Target, an HxlR family transcriptional regulator from Pseudomonadota: MRTEMTATSEREVPMPRRPEVCPVEDWLSFLGHRWNALVLWQLSAGPKRHGDLMARLPGITAKVLSERLDGLSRRGLVERDAVAAFPRGVVYSLTSGGRQVVAILDQFETLPQSFARLDAAL

Starting antibody Fv, heavy and light variable domains: VH: EVQLVESGGGLVQPGGSLRLSCAASGFTFSYYYDHWVRQAPGKGLEWVASIDSENGITSYADSVKGRFTISADTSKNTAYLQMNSLRAEDTAVYYCARSLPTLFSLLANQPIARFQYWGQGTLVTVSS VL: DIQMTQSPSSLSASVGDRVTITCRASQSVAFFLAWYQQKPGKAPKLLIYSADKLQSGVPSRFSGSRSGTDFTLTISSLQPEDFATYYCQQYFEAPLTFGQGTKVEIK

This is the structural model for those sequences.
Amino acid sequence: MRTEMTATSEREVPMPRRPEVCPVEDWLSFLGHRWNALVLWQLSAGPKRHGDLMARLPGITAKVLSERLDGLSRRGLVERDAVAAFPRGVVYSLTSGGRQVVAILDQFETLPQSFARLDAAL
Amino acid sequence: EVQLVESGGGLVQPGGSLRLSCAASGFTFSYYYDHWVRQAPGKGLEWVASIDSENGITSYADSVKGRFTISADTSKNTAYLQMNSLRAEDTAVYYCARSLPTLFSLLANQPIARFQYWGQGTLVTVSS
Amino acid sequence: DIQMTQSPSSLSASVGDRVTITCRASQSVAFFLAWYQQKPGKAPKLLIYSADKLQSGVPSRFSGSRSGTDFTLTISSLQPEDFATYYCQQYFEAPLTFGQGTKVEIK
Repeated sequence: MRTEMTATSEREVPMPRRPEVCPVEDWLSFLGHRWNALVLWQLSAGPKRHGDLMARLPGITAKVLSERLDGLSRRGLVERDAVAAFPRGVVYSLTSGGRQVVAILDQFETLPQSFARLDAAL
Repeated sequence: EVQLVESGGGLVQPGGSLRLSCAASGFTFSYYYDHWVRQAPGKGLEWVASIDSENGITSYADSVKGRFTISADTSKNTAYLQMNSLRAEDTAVYYCARSLPTLFSLLANQPIARFQYWGQGTLVTVSS
Repeated sequence: DIQMTQSPSSLSASVGDRVTITCRASQSVAFFLAWYQQKPGKAPKLLIYSADKLQSGVPSRFSGSRSGTDFTLTISSLQPEDFATYYCQQYFEAPLTFGQGTKVEIK
């Protein structure tokens, strides 16, 4: 009940949404975990097995990759399929939601490298 | 008005060496990749080498590995290509290029890029 | 290594024509594909990045599209200044590779 006591301005300032009900803050937190974006990036070029992803992402452990794939799957960004052809196993691929997230992340390159350094050039 | 200017091209005998320079000016970016791309007379574009000078990461085409070395002197805003053991098939116009990193190139720590800025090229002719 | 195959190798068209150039990757590069224009005696110029994004300062008559591993550069109404050679380039992984080029000649 602390926020009701701060009404000294001309207008009341609403409380920001809590993270557990704010989809934007929740997504920013999730995508900020290491490897999530890199796994999505690699899968953007097509389906891959766990070992293929390990080879493409030096430094990731098998345990961490499995945890990331599980998290991405729970978020509906990655799906897995059994492959009957030799060698048998599981193939991971992006969902349409996963492809949408990769496209959004790609737009980071349109931001300046640093706003502070833009000022220094002036 | 950003500018890349190559220099150091010329005529050299097979087995010889040559050093190309790429002087950059007008760039306000503090983090970028430098590249060399070559074009044999009447032929298409071929990527040669890339460098992330901030992290010391280099990458080379198989055709030049062990013979060419890309480097940079950030204090001079200049990239270099040291070419050794030159062959006739190395005859080309050599372009330098500069690119901004992408989110994925940064996360992967690889100087993979599209080429946003180009110099006008310098001709290297390898002939006896 | 990812090979990029362009077609046609050359074409002739009239001012005002719609021109399409295709580029096929030997394996998926997702949308990490660029298109360049090169005029005789000049350095290449970036036209399109991320398969379909127009580079700043490039006329809106240029566009790109992707279907799987097939990429298309379209010039909706060819202008006299568009005669050039066009290259695709993948930047998903090293080695960075270009298509062989497509020469566009104006009748």

The site combined a helical surface, including target L38, W41, A45, L105 and D106, with a loop running from target F108 to Q113. In the starting design, CDR-H3 laid hydrophobic side chains against target L38, W41, L105 and F108, and heavy R114 formed a salt bridge with target E109. The light chain contacted target W41 and A45 on one side and V102, A103 and D106 on the other.

Nothing was measured in the lab: every structure and outcome here was computed. Residues are numbered sequentially along each chain, without an antibody numbering scheme. Each design was built on the best one so far, the incumbent, and compared with it.

## Design 1: heavy Y31Q

Heavy Y31, in CDR-H1, had no consistent contact with the target. The Y31Q variant was predicted to bind more tightly than the starting design, and it became the incumbent.

The new glutamine only grazed target Q113. A smaller, flexible polar side chain may have fitted beside the target loop more easily than a ring, but so light a contact did not explain the gain.

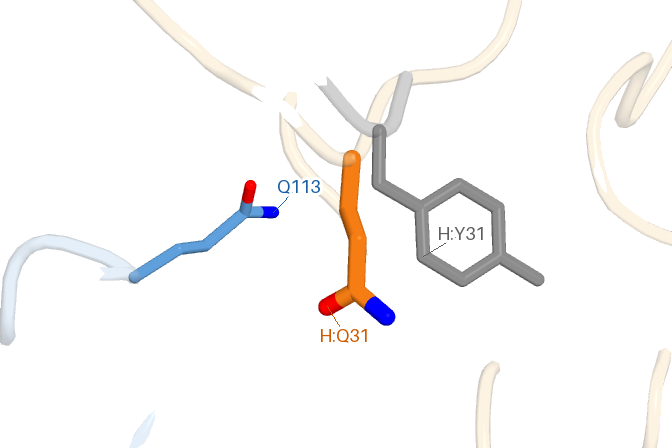
Heavy Y31Q near target Q113, with the old side chain gray, the new one orange and target residues blue. In every panel, a dashed line is a polar contact in that particular model; the description keeps to bonds found in a majority of the models.

## Design 2: heavy F29W/F104Y

Heavy F29, in CDR-H1, just brushed target Q113, whereas heavy F104, in CDR-H3, lay against target A37, W41, V102, L105 and D106. The prediction was that F29W/F104Y, if tested, would come out far behind the incumbent, so it was dropped.

No reliable binding pose emerged. Tyrosine would have brought a hydroxyl into a mostly nonpolar patch, and tryptophan could have crowded CDR-H1. Either replacement might have been responsible.

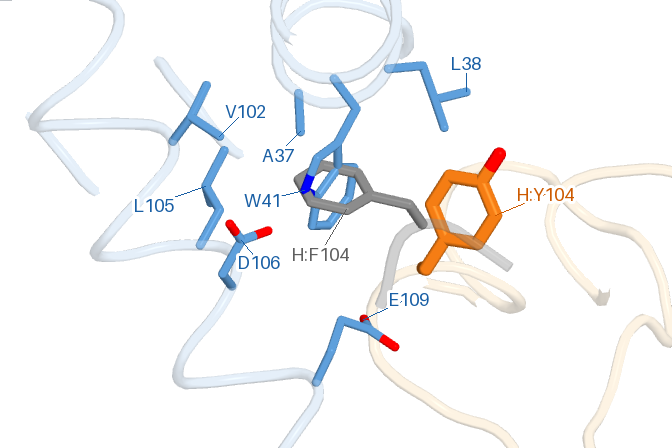
Heavy F104Y among target A37, W41, V102, L105 and D106.

## Design 3: heavy F104L/R114Y

Here leucine replaced the heavy F104 ring beside target W41 and L105, while tyrosine replaced heavy R114, the CDR-H3 partner of target E109. The computed verdict on F104L/R114Y was a probable large impairment, and the incumbent stayed.

The complex could not be modelled with confidence. Tyrosine has no positive charge to pair with a glutamate, making the lost salt bridge a plausible cause, though this design alone could not separate it from the change at heavy 104.

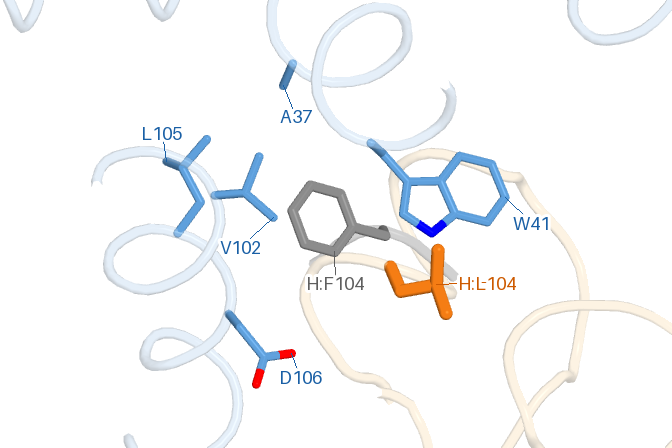
Heavy F104L beside target A37, W41, V102, L105 and D106.

## Design 4: heavy F104L/Q110R

The same leucine replacement was paired with one at heavy Q110, a CDR-H3 residue that lightly touched target W41. According to the prediction, F104L/Q110R bound better than the incumbent, and both replacements were carried forward.

Heavy L104 kept contact with target W41, L105 and D106 and added a backbone hydrogen bond with target L105. Heavy R110 rested against target L38 and W41. Nearby, heavy T102 reached target D106, and heavy L103 gained backbone hydrogen bonds with target L105 and F108, although heavy L107 lost its contact with target L38.

The smaller leucine may have let CDR-H3 settle close enough to pair backbones with the target, while arginine's long chain covered more surface. Neither replacement could be credited alone. Leucine was evidently acceptable in this setting, which put more suspicion on R114Y in design 3.

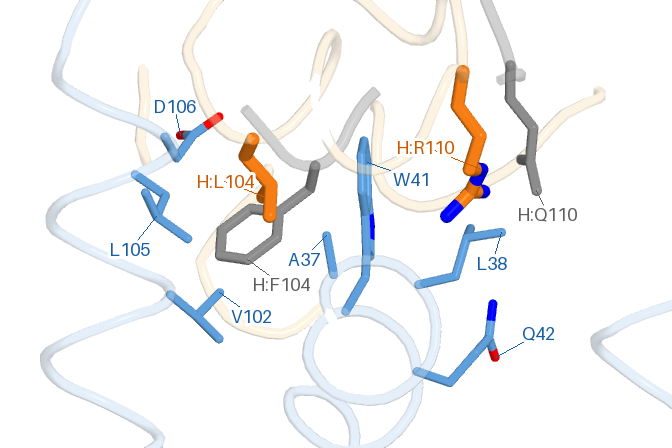
Heavy F104L/Q110R with target L38, W41, L105 and D106.

## Design 5: heavy T28A and light F92L

Heavy T28, in CDR-H1, made no lasting target contact. Light F92, in CDR-L3, sat against target W41, Q42 and A45 and also made a backbone hydrogen bond to W41. Put simply, the pair was predicted to make the antibody stick far less tightly, and it was discarded.

The prediction gave no dependable pose. Light F92L was the likelier cause, since leucine lacks the broad, flat face that phenylalanine had offered the helix, but an effect of heavy T28A could not be excluded.

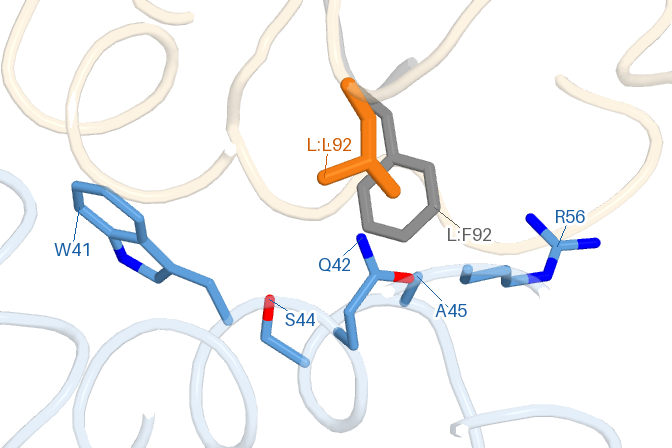
Light F92L next to target W41, Q42 and A45.

## Design 6: heavy T28F and light F92W

The same positions took larger side chains: phenylalanine for the noncontacting heavy T28, and tryptophan for the light F92 ring on target W41, Q42 and A45. This variant was predicted to bind far less tightly than the incumbent and was not kept.

Its placement on the target was again uncertain. Together with design 5, this suggested that light 92 needed something close to phenylalanine's size and shape. Both designs also changed heavy 28, however, so that remained an inference.

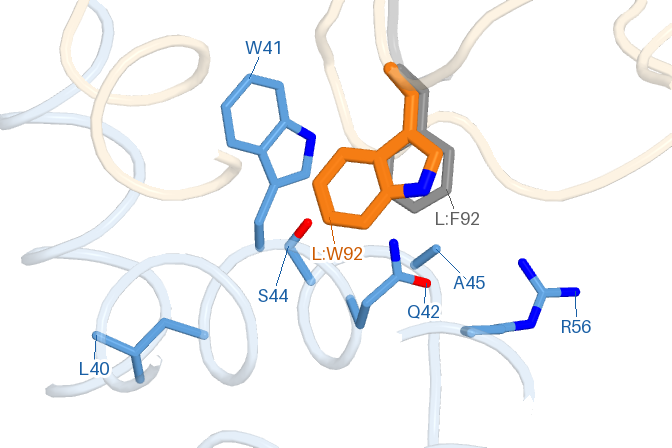
Light F92W next to target W41, Q42, S44 and A45.

## Design 7: heavy A108L

Heavy A108, in CDR-H3, held its methyl group against target L38 and W41. Were A108L tested, it would be expected to finish far behind the incumbent, which therefore stood.

No convincing complex was found, and here a single replacement was responsible. Alanine probably already filled the available space. A larger hydrophobic side chain helps only where there is room for it, and leucine may have pushed the loop away from the helix.

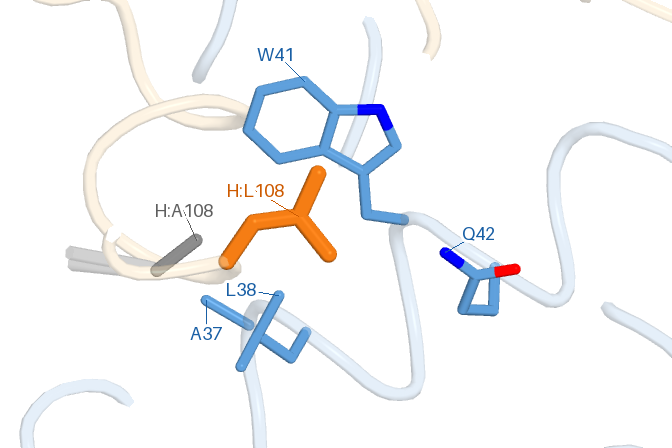
Heavy A108L facing target A37, L38, W41 and Q42.

## Design 8: heavy R110M

Methionine replaced heavy R110, which lay along target L38 and W41. The predicted effect of R110M was a large impairment, so arginine was retained.

The variant had no trustworthy pose. Methionine is also long and flexible, so nonpolar reach was apparently not enough. Arginine's charged tip may have interacted with the tryptophan ring or helped shape the loop. Since glutamine had served in earlier incumbents, a polar end may have mattered, though no salt bridge was seen here.

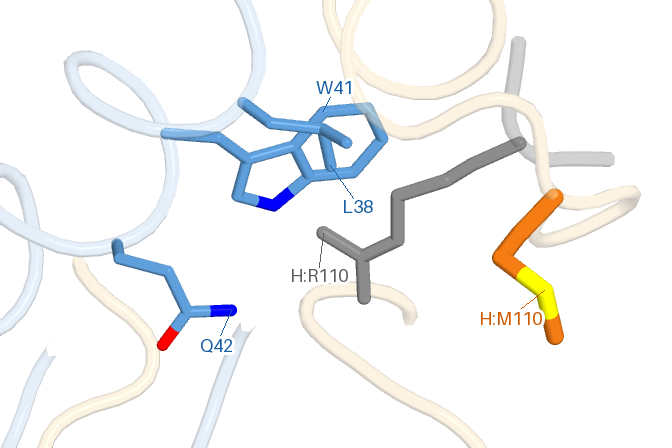
Heavy R110M near target L38, W41 and Q42.

## Design 9: heavy L107Q

Heavy L107, in CDR-H3, made a leucine-to-leucine contact with target L105. By the prediction, L107Q bound far worse than the incumbent, and it was set aside.

It could not be placed on the target with confidence. Glutamine is similar in size but polar, and burying an amide without hydrogen-bonding partners is costly. This part of the interface probably needed a nonpolar side chain.

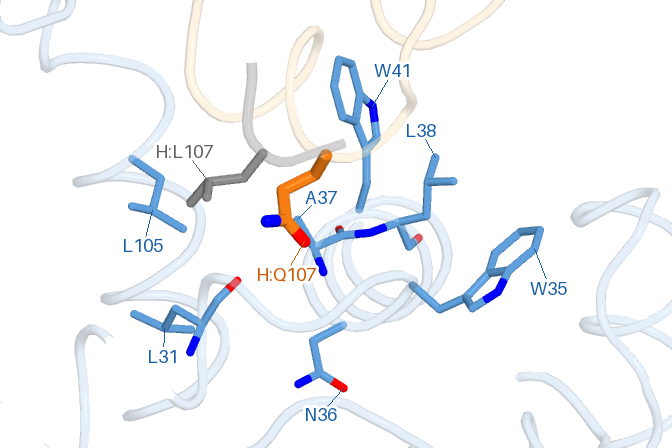
Heavy L107Q among target L31, A37, L38 and L105.

## Design 10: heavy L100R/A108Y

Both positions lay in CDR-H3, where heavy L100 skimmed target E109 and heavy A108 nestled against target L38 and W41. In short, L100R/A108Y was expected to loosen the antibody's hold greatly, and neither replacement was kept.

No credible pose showed whether the arginine could pair with target E109. Tyrosine is bulkier than the leucine tried in design 7, so crowding at heavy 108 could have accounted for the result, leaving the effect of L100R unknown.

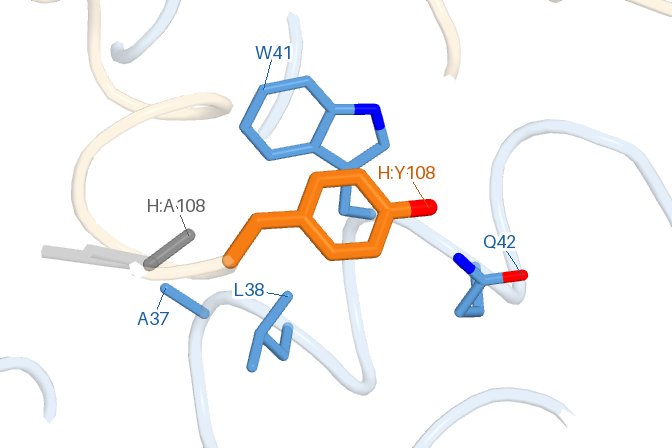
Heavy A108Y facing target A37, L38, W41 and Q42.

## Design 11: heavy R110L and light F31Q

Heavy R110 contacted target L38 and W41, and light F31, in CDR-L1, covered target V102, A103 and D106. The double variant's predicted binding was far weaker than the incumbent's, so it went no further.

The modelled complex was unreliable. Leucine removed the polar tip at heavy 110, as methionine had, while glutamine took an aromatic cover off a largely nonpolar patch. Either loss could have been sufficient.

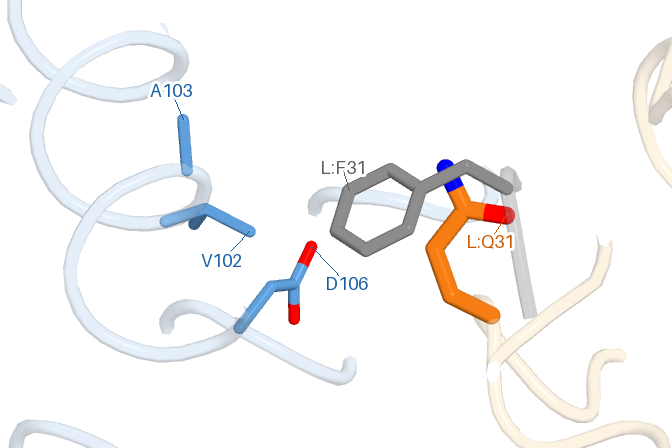
Light F31Q over target V102, A103 and D106.

## Design 12: heavy T102N/L103K

In CDR-H3, heavy T102 touched target D106. Heavy L103 leaned on target L105 and F108 and shared backbone hydrogen bonds with both. In a test, T102N/L103K would be expected to trail the incumbent by a wide margin, and it was rejected.

No well-defined pose resulted. Lysine would have set a charge against two hydrophobic residues, perhaps disturbing the backbone pairing too. Losing threonine's branched shape might also have altered the loop.

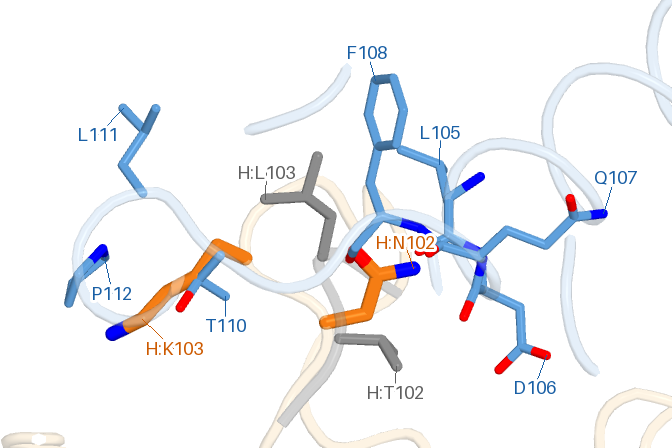
Heavy T102N/L103K along target L105, D106, F108 and T110.

## Design 13: heavy S105D/L106I

Heavy S105 made only glancing contact with target W41, and its CDR-H3 neighbor, heavy L106, rested on target T110. The modelling marked S105D/L106I as a probable severe impairment, leaving the incumbent in place.

How this variant would sit on the target was unresolved. Aspartate added a negative charge near a site already carrying target D106 and E109, and isoleucine's branching close to the backbone could have strained the loop. The modest original contacts did not single out either cause.

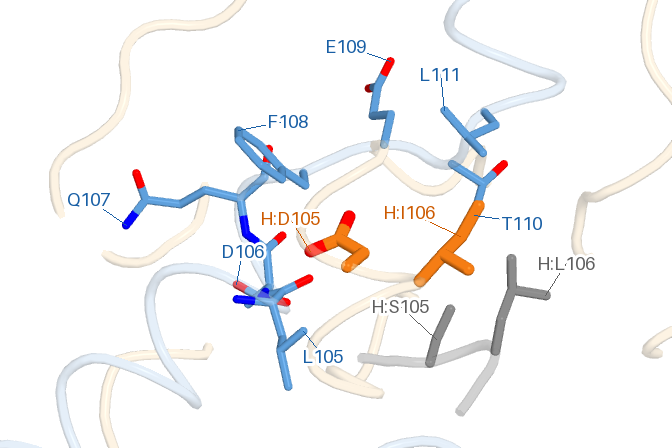
Heavy S105D/L106I near target L105, D106, E109 and T110.

## Design 14: heavy T28Y and light Y91R

Heavy T28 still had no stable target contact, while light Y91, in CDR-L3, formed a hydrogen bond with target D106. According to the prediction, this variant bound better than the incumbent, and it took over.

Heavy Y28 lay against target R117 and A121 and made a backbone hydrogen bond with target Q113. Light R91 formed a salt bridge with target D106, which lost its contact with light F32 and its hydrogen bond from light S50.

The tyrosine probably extended the interface onto another helix, and the arginine gave the aspartate a charged partner. Their separate contributions were unknown. The acceptance of a ring at heavy 28 also pointed toward light F92W as the trouble in design 6.

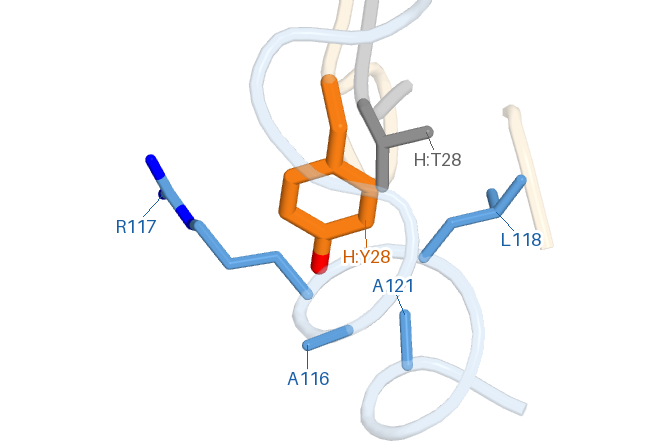
Heavy T28Y beside target A116, R117, L118 and A121.

## The resulting antibody

Design 14 was the best overall, with a confidently modelled interface and predicted binding far better than the starting design's. It carried heavy T28Y/Y31Q/F104L/Q110R and light Y91R.

Final sequence: VH: EVQLVESGGGLVQPGGSLRLSCAASGFYFSQYYDHWVRQAPGKGLEWVASIDSENGITSYADSVKGRFTISADTSKNTAYLQMNSLRAEDTAVYYCARSLPTLLSLLANRPIARFQYWGQGTLVTVSS VL: DIQMTQSPSSLSASVGDRVTITCRASQSVAFFLAWYQQKPGKAPKLLIYSADKLQSGVPSRFSGSRSGTDFTLTISSLQPEDFATYYCQQRFEAPLTFGQGTKVEIK

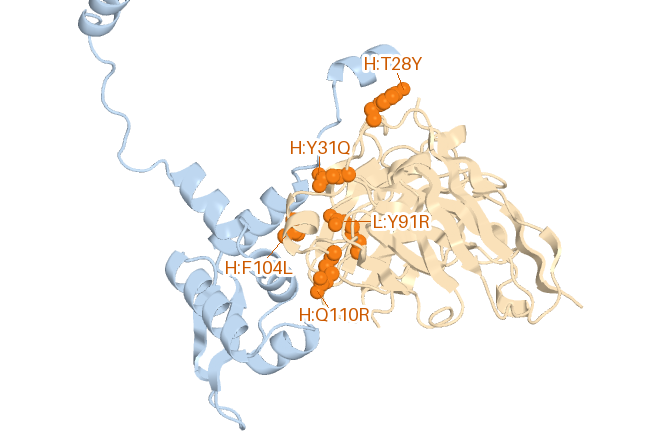
The whole final complex, with the target pale blue, the antibody pale orange and side chains differing from the start as orange spheres.

## What the target wanted

The predictions favored a closely fitted, nonpolar CDR-H3 core: leucines at heavy 103, 104 and 107 around target L105, backed by hydrogen bonds between the two backbones. At target L38 and W41, they favored a small alanine at heavy 108 and arginine at heavy 110. The best design also kept phenylalanines at light 92, against target W41, Q42 and A45, and at light 31, over target V102 and A103.

Around that core, the favored design met the acidic residues with arginines, light R91 for target D106 and heavy R114 for target E109. In CDR-H1, it used glutamine at heavy 31 beside the target loop and tyrosine at heavy 28 on target R117 and A121.

The clearest things to avoid, each shown by a single replacement, were extra bulk at heavy 108, a polar side chain at heavy 107 and a nonpolar substitute for heavy R110. On the weaker evidence of paired replacements, the predictions also disfavored resizing light F92, making light 31 polar, placing a charge at heavy 103 or 105, and giving up the salt bridge to target E109.